The target is a cyclic nucleotide-binding domain-containing protein from Alcanivoracaceae: MEQANNNDFGQQRRRQLLAGVPFFNEINRDDQNEFSRLEQTTRLWVAASGESVIRAGEVDSTLYFLLRGQLEVLSENPQGAPLYYVSPGEVFGSLSMLLGTPRSATIKVTDNAREAVLASLDFNDFNDDGSAYSLATRLAFFHMIVHHIRWTLEVKRMQAPTHELVQSMRKLPVFYGEKNSPQELAALKAQAQGLAELLCRWNEEGQASTGALQLT

The starting design is a 68-residue minibinder: MTREQKLLSIAKRYFLASMYKGRFHVGEVLDEMAAYGVESKSGFKDDPEFPPALMKFLRLKAREELDA

The two are predicted to dock like this:
Amino acid sequence: MEQANNNDFGQQRRRQLLAGVPFFNEINRDDQNEFSRLEQTTRLWVAASGESVIRAGEVDSTLYFLLRGQLEVLSENPQGAPLYYVSPGEVFGSLSMLLGTPRSATIKVTDNAREAVLASLDFNDFNDDGSAYSLATRLAFFHMIVHHIRWTLEVKRMQAPTHELVQSMRKLPVFYGEKNSPQELAALKAQAQGLAELLCRWNEEGQASTGALQLT
Amino acid sequence: MTREQKLLSIAKRYFLASMYKGRFHVGEVLDEMAAYGVESKSGFKDDPEFPPALMKFLRLKAREELDA
Repeated sequence: MEQANNNDFGQQRRRQLLAGVPFFNEINRDDQNEFSRLEQTTRLWVAASGESVIRAGEVDSTLYFLLRGQLEVLSENPQGAPLYYVSPGEVFGSLSMLLGTPRSATIKVTDNAREAVLASLDFNDFNDDGSAYSLATRLAFFHMIVHHIRWTLEVKRMQAPTHELVQSMRKLPVFYGEKNSPQELAALKAQAQGLAELLCRWNEEGQASTGALQLT
Repeated sequence: MTREQKLLSIAKRYFLASMYKGRFHVGEVLDEMAAYGVESKSGFKDDPEFPPALMKFLRLKAREELDA
């Protein structure tokens, strides 16, 4: 896929595309200086129909958002049906970003979409203690990541409510400290890491028990 | 897309809408959940039992939309 530039999308169009993602929309509403900073470091991409955006086995820590089009997440069996779909407004690619592991699945533009438009962010811009972003922006970023992975885990729990890893979901720490604080940020980072590790374990065990899950 | 994939896609859209409006209010969500017959303990948005209750509620909303 090819990186888009200002000749491909003017500033107004870029903002319209980004407004479809709650994270960008929230920052734009709350702090124009932070949104300008976010805009400057956000990369836009165009991918053709059927093109792979993420390839299984590659080492890549980039976080992506789908702005337009539709993606499908492929099983390890390339002849199998897609595991699920990615729609505009959704974030993806967080597992490899958080764990530093190779991509676990291939994600491609669906054949019935003419193209997809994506945004990408660098994790270290939000994770590093020297980040130029405000505490509020960093909290919003990690809240988004935690909610995304928790959603995915809750889908798995719903489909397999007796799975042994359900109890591991209950063991993750709960933050009781001051909201909107550096301590909350540290807790969100730890939650994101723990949820990512749990999802990774679940994906591996889910493959081993695929036949058992086909009935749900 | 299967029916289940469609339901999950719709439910995720409701989830994203509830989380990112800048107006996510646990009390309002709990009230709407109760109207759908889904109960959750109040006072703990980080409660381990709230996320599965929220998922149940969002799937009921998704079924209404899909079958409308």

The site spans helical target residues H147, W151, E154 and V155 and strand residues Y85 and E90, met mainly by the binder's first and third helices. All structures and binding changes here are computed predictions, not measurements. Every substitution is in the binder, and each variant is built on and compared with the best design so far.

Problem 1. Loop residue M1 rests on target Y85, and first-helix M19 on target H147. What follows from M to F at position 1 with M to T at position 19?

Solution. The variant ranks lower and cannot be placed reliably on the target. Threonine may be too short to reach H147, but either substitution could be responsible.

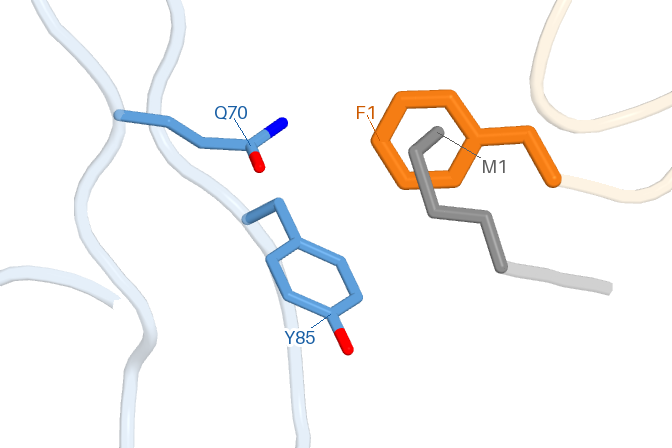
M to F at position 1, with the old side chain gray, the new one orange, and target Q70 and Y85 blue. The close-ups each come from a single predicted structure, whose polar contacts are dashed; the discussion ignores those that don't recur across predictions.

Problem 2. In the first helix, K12 forms a salt bridge with target E90 and lies against target W151, while F15 contacts target H147 and W151. How does K to R at position 12 with F to M at position 15 fare?

Solution. It is a poorer predicted binder, with an uncertain pose. Arginine keeps the charge, so its different shape or the loss of F15's ring may be the cause.

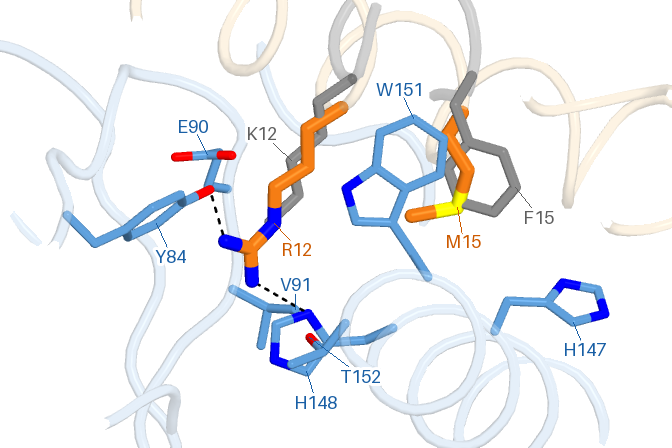
K to R at position 12 and F to M at position 15, with target E90, H147 and W151.

Problem 3. What about K to I at position 12 alone, replacing the lysine that meets target E90 and W151?

Solution. Predicted binding is far weaker, and no dependable pose emerges. Isoleucine cannot form a salt bridge, suggesting that the pairing with E90 matters.

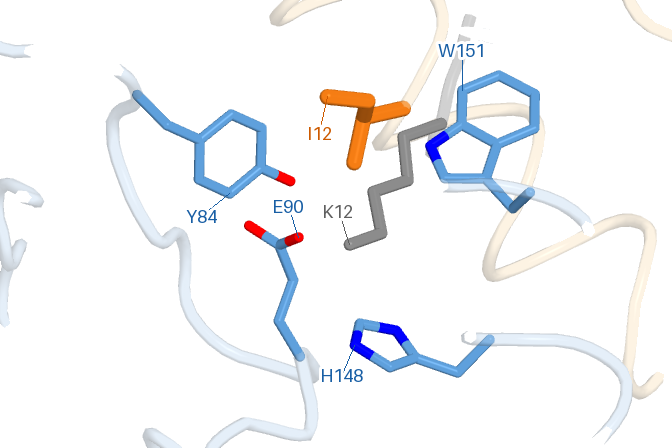
K to I at position 12, with target E90 and W151.

Problem 4. First-helix Y20 lies against target P22 and M144, while loop residue F44 has no consistent partner. What comes of Y to D at position 20 with F to N at position 44?

Solution. This ranks higher and becomes the best design so far. The binder shifts: D20 hydrogen-bonds to target N25 and forms a salt bridge with target R29, while N44 grazes target K179. These polar contacts may outweigh losses such as binder E49's bridge to target R170, though neither substitution can be credited alone.

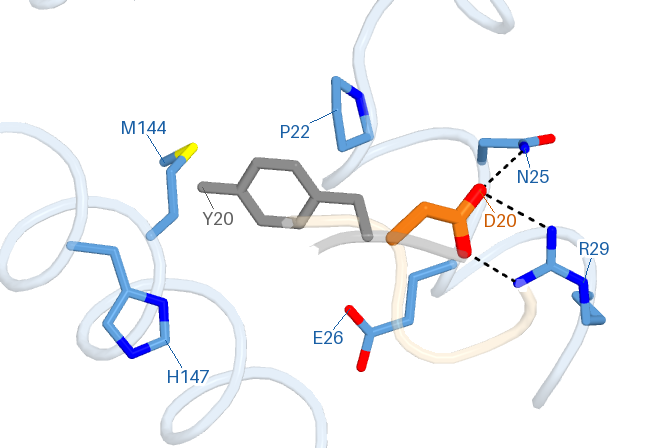
Y to D at position 20, with target P22, N25, R29 and M144.

Problem 5. Loop residue D47 makes no lasting target contact. Does D to E at position 47 matter?

Solution. The variant ranks far worse, and its placement is unreliable. The contacts do not explain why one extra methylene costs so much.

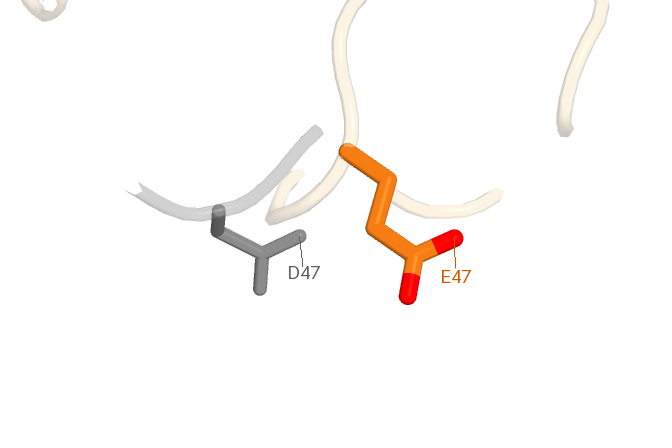
D to E at position 47, with the variant laid onto the earlier design's pose.

Problem 6. First-helix R23 sits near another positive charge, target R29. What does R to T at position 23 do?

Solution. It is predicted to be harmful. T23 finds no regular partner, and although binder D20 gains contacts, binder K21 leaves target E26 and binder D46 loses a hydrogen bond to target H147. Those losses may outweigh any relief from repulsion.

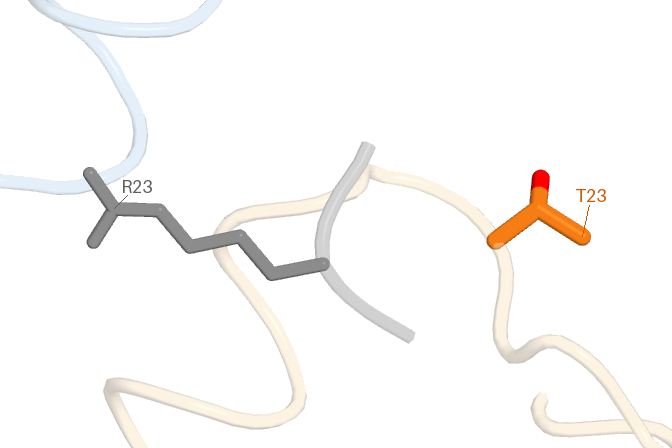
R to T at position 23, with the old binder laid onto the new pose.

Problem 7. First-helix Q5 currently just brushes target P82 and Y85. How does Q to N at position 5 compare?

Solution. It ranks about the same, and Q5 stays. N5 rests on Y85, so the shorter amide seems an adequate stand-in.

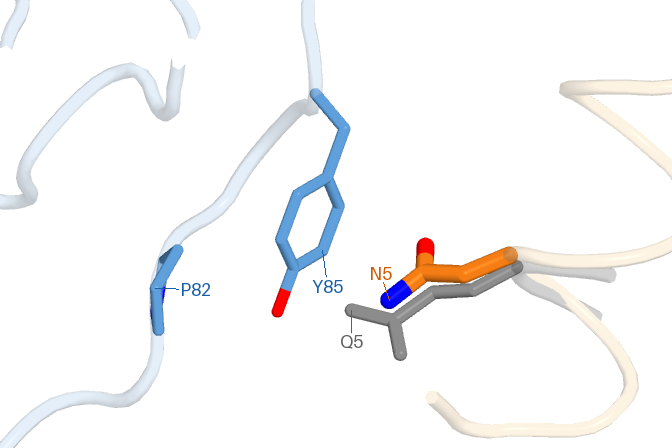
Q to N at position 5, with target P82 and Y85.

Problem 8. First-helix G22 makes glancing contact with target R29. What is the effect of G to A at position 22?

Solution. The variant is predicted to bind far more tightly and is carried forward. A22 only skims target K179, but the pose changes. Binder L8, F15 and L16 gain contacts with target W151, R150 and H147, respectively, while some earlier packing is lost. Alanine favors helices more than glycine does, so it may act by steadying this one.

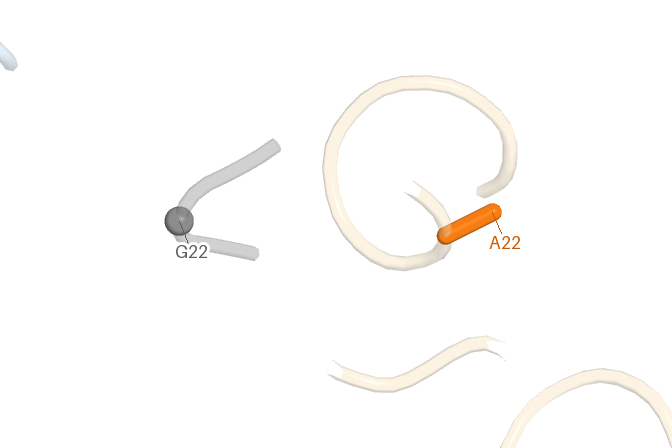
G to A at position 22, with the old binder laid onto the new pose.

Problem 9. Binder K12 still pairs with target E90 and leans on target W151. What happens with K to L at position 12?

Solution. The result is a far poorer predicted binder. Leucine touches both residues but loses the salt bridge. As with isoleucine, hydrophobic bulk apparently cannot replace the charge.

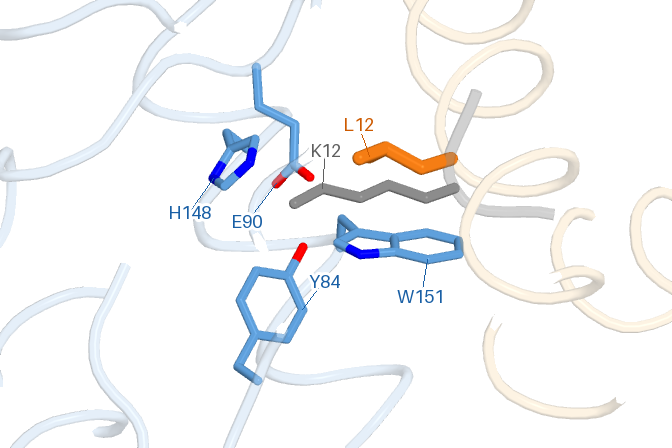
K to L at position 12, with target E90 and W151.

Problem 10. A helical turn from K12 and its target partners E90 and W151, binder L16 contacts target H147. How does K to A at position 12 with L to M at position 16 rank?

Solution. It ranks far lower. A12 keeps only W151, while M16 reaches target H147 and H148. The missing salt bridge is again the likely cause, although methionine's effect is not isolated.

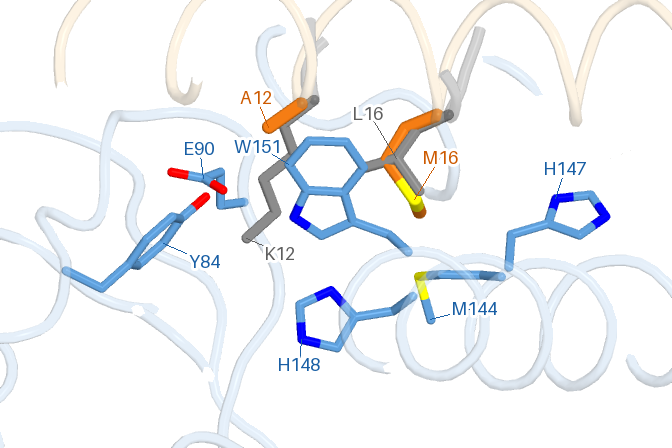
K to A at position 12 and L to M at position 16, with target E90, H147, H148 and W151.

Problem 11. Third-helix L58 has no persistent contact with the target. What does L to V at position 58 do?

Solution. It is predicted to be helpful and joins the best design so far. V58 also lacks a target partner. Elsewhere, binder F15 gains target E154, and binder R23 loses a backbone hydrogen bond with target K179. These changes do not clearly explain the gain.

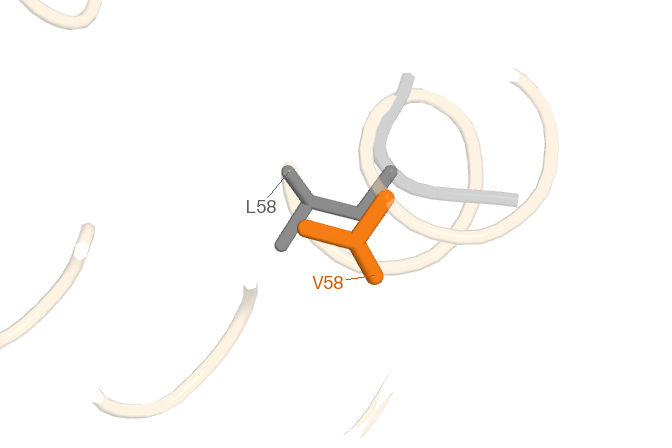
L to V at position 58.

Problem 12. Loop residue P48 sits against target R170. What follows from P to Y at position 48?

Solution. The ranking is essentially unchanged, so P48 remains. Tyrosine also lies against R170, and contacts gained and lost elsewhere may cancel out.

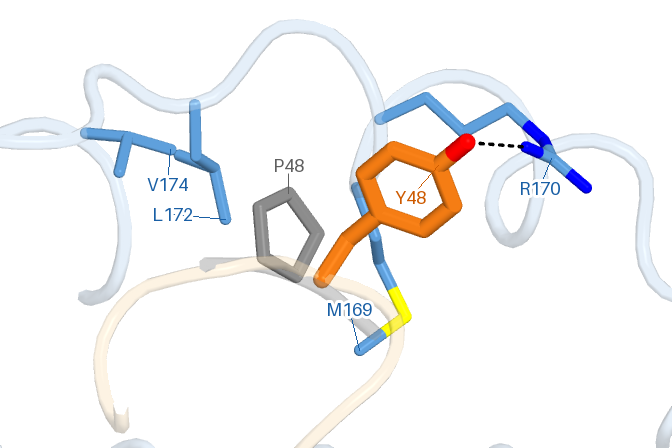
P to Y at position 48, with target M169, R170, L172 and V174.

Problem 13. Binder Q5 now hydrogen-bonds to the backbone of target P82 and touches target Y85, while binder M19 meets target H147. How does Q to M at position 5 with M to S at position 19 fare?

Solution. It is predicted to bind far more weakly, with no trustworthy pose. Methionine cannot donate glutamine's hydrogen bond, and serine offers little packing surface. Either loss could contribute.

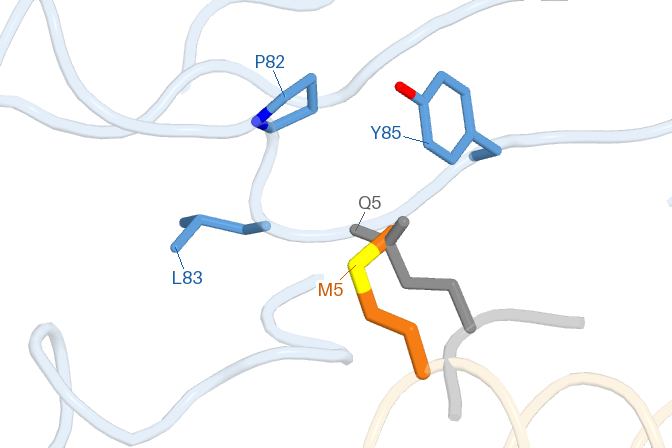
Q to M at position 5, with target P82, L83 and Y85.

Problem 14. Binder M1 touches target Y85, and binder F15 lies across target R150, W151 and E154. What comes of M to A at position 1 with F to D at position 15?

Solution. The variant ranks far worse. Neither new residue holds a target contact, the pose moves, and binder Q5 and L8 lose interactions too. Replacing an aromatic ring with a negative charge near E154 is plausibly costly, but shortening M1 may share the blame.

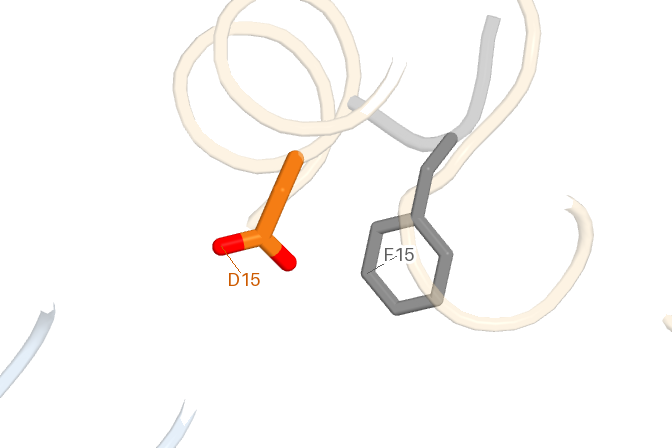
F to D at position 15, with the old binder laid onto the new pose.

Problem 15. Third-helix E49 has regained its salt bridge with target R170. Does E to D at position 49 matter?

Solution. It is predicted to be harmless, ranking about level, and is not kept. Aspartate preserves the bridge, suggesting that either acid serves.

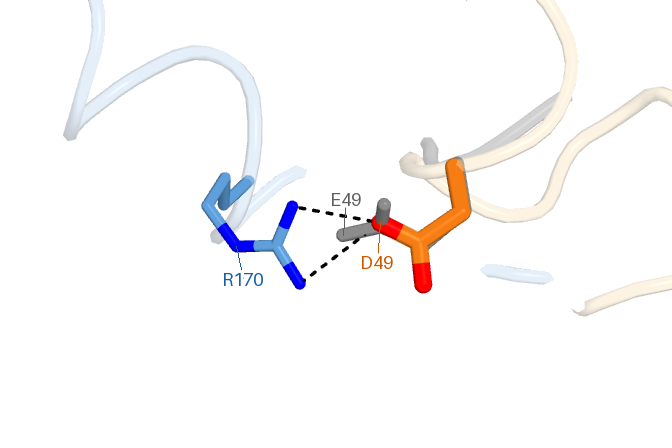
E to D at position 49, with target R170.

The best design overall combines Y to D at position 20, G to A at position 22, F to N at position 44 and L to V at position 58. It ranks far higher than the start and has a confidently predicted interface: MTREQKLLSIAKRYFLASMDKARFHVGEVLDEMAAYGVESKSGNKDDPEFPPALMKFVRLKAREELDA

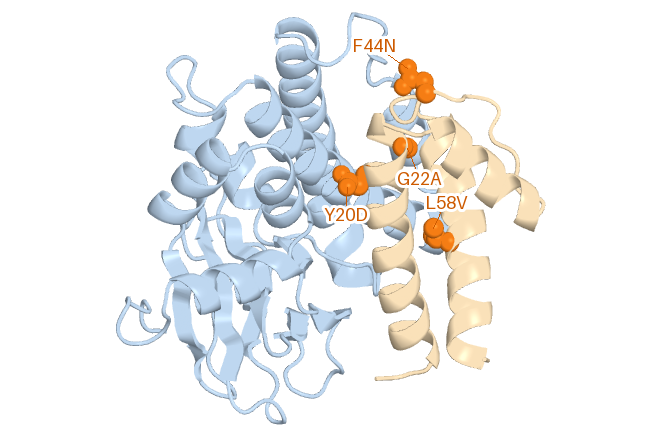
The final complex, with the target pale blue, the binder pale orange, and side chains that differ from the start as orange spheres.

For this target, the predictions favor a binder with lysine at position 12, pairing with target E90, and hydrophobic L8, A11, F15 and M55 around target W151. Binder L16 and M19 cover target H147. Nearby, they favor an amide at position 5 beside target Y85 and arginine at position 23, which ends up bridging to target E26. Facing target R170, they accept either acid at position 49 and proline or tyrosine at position 48.

They also favor binder A22 and V58, despite little or no direct contact, and D20 with N44 as a pair. In the final model, N44 hydrogen-bonds to the backbone of target F175, while D20 has lost its salt bridge and lies near like-charged target E26.

The predictions argue against uncharged residues at position 12, threonine at position 23 and glutamate at position 47. Replacing F15 or putting a small polar residue at position 19 also looks risky, though that evidence comes only from paired substitutions.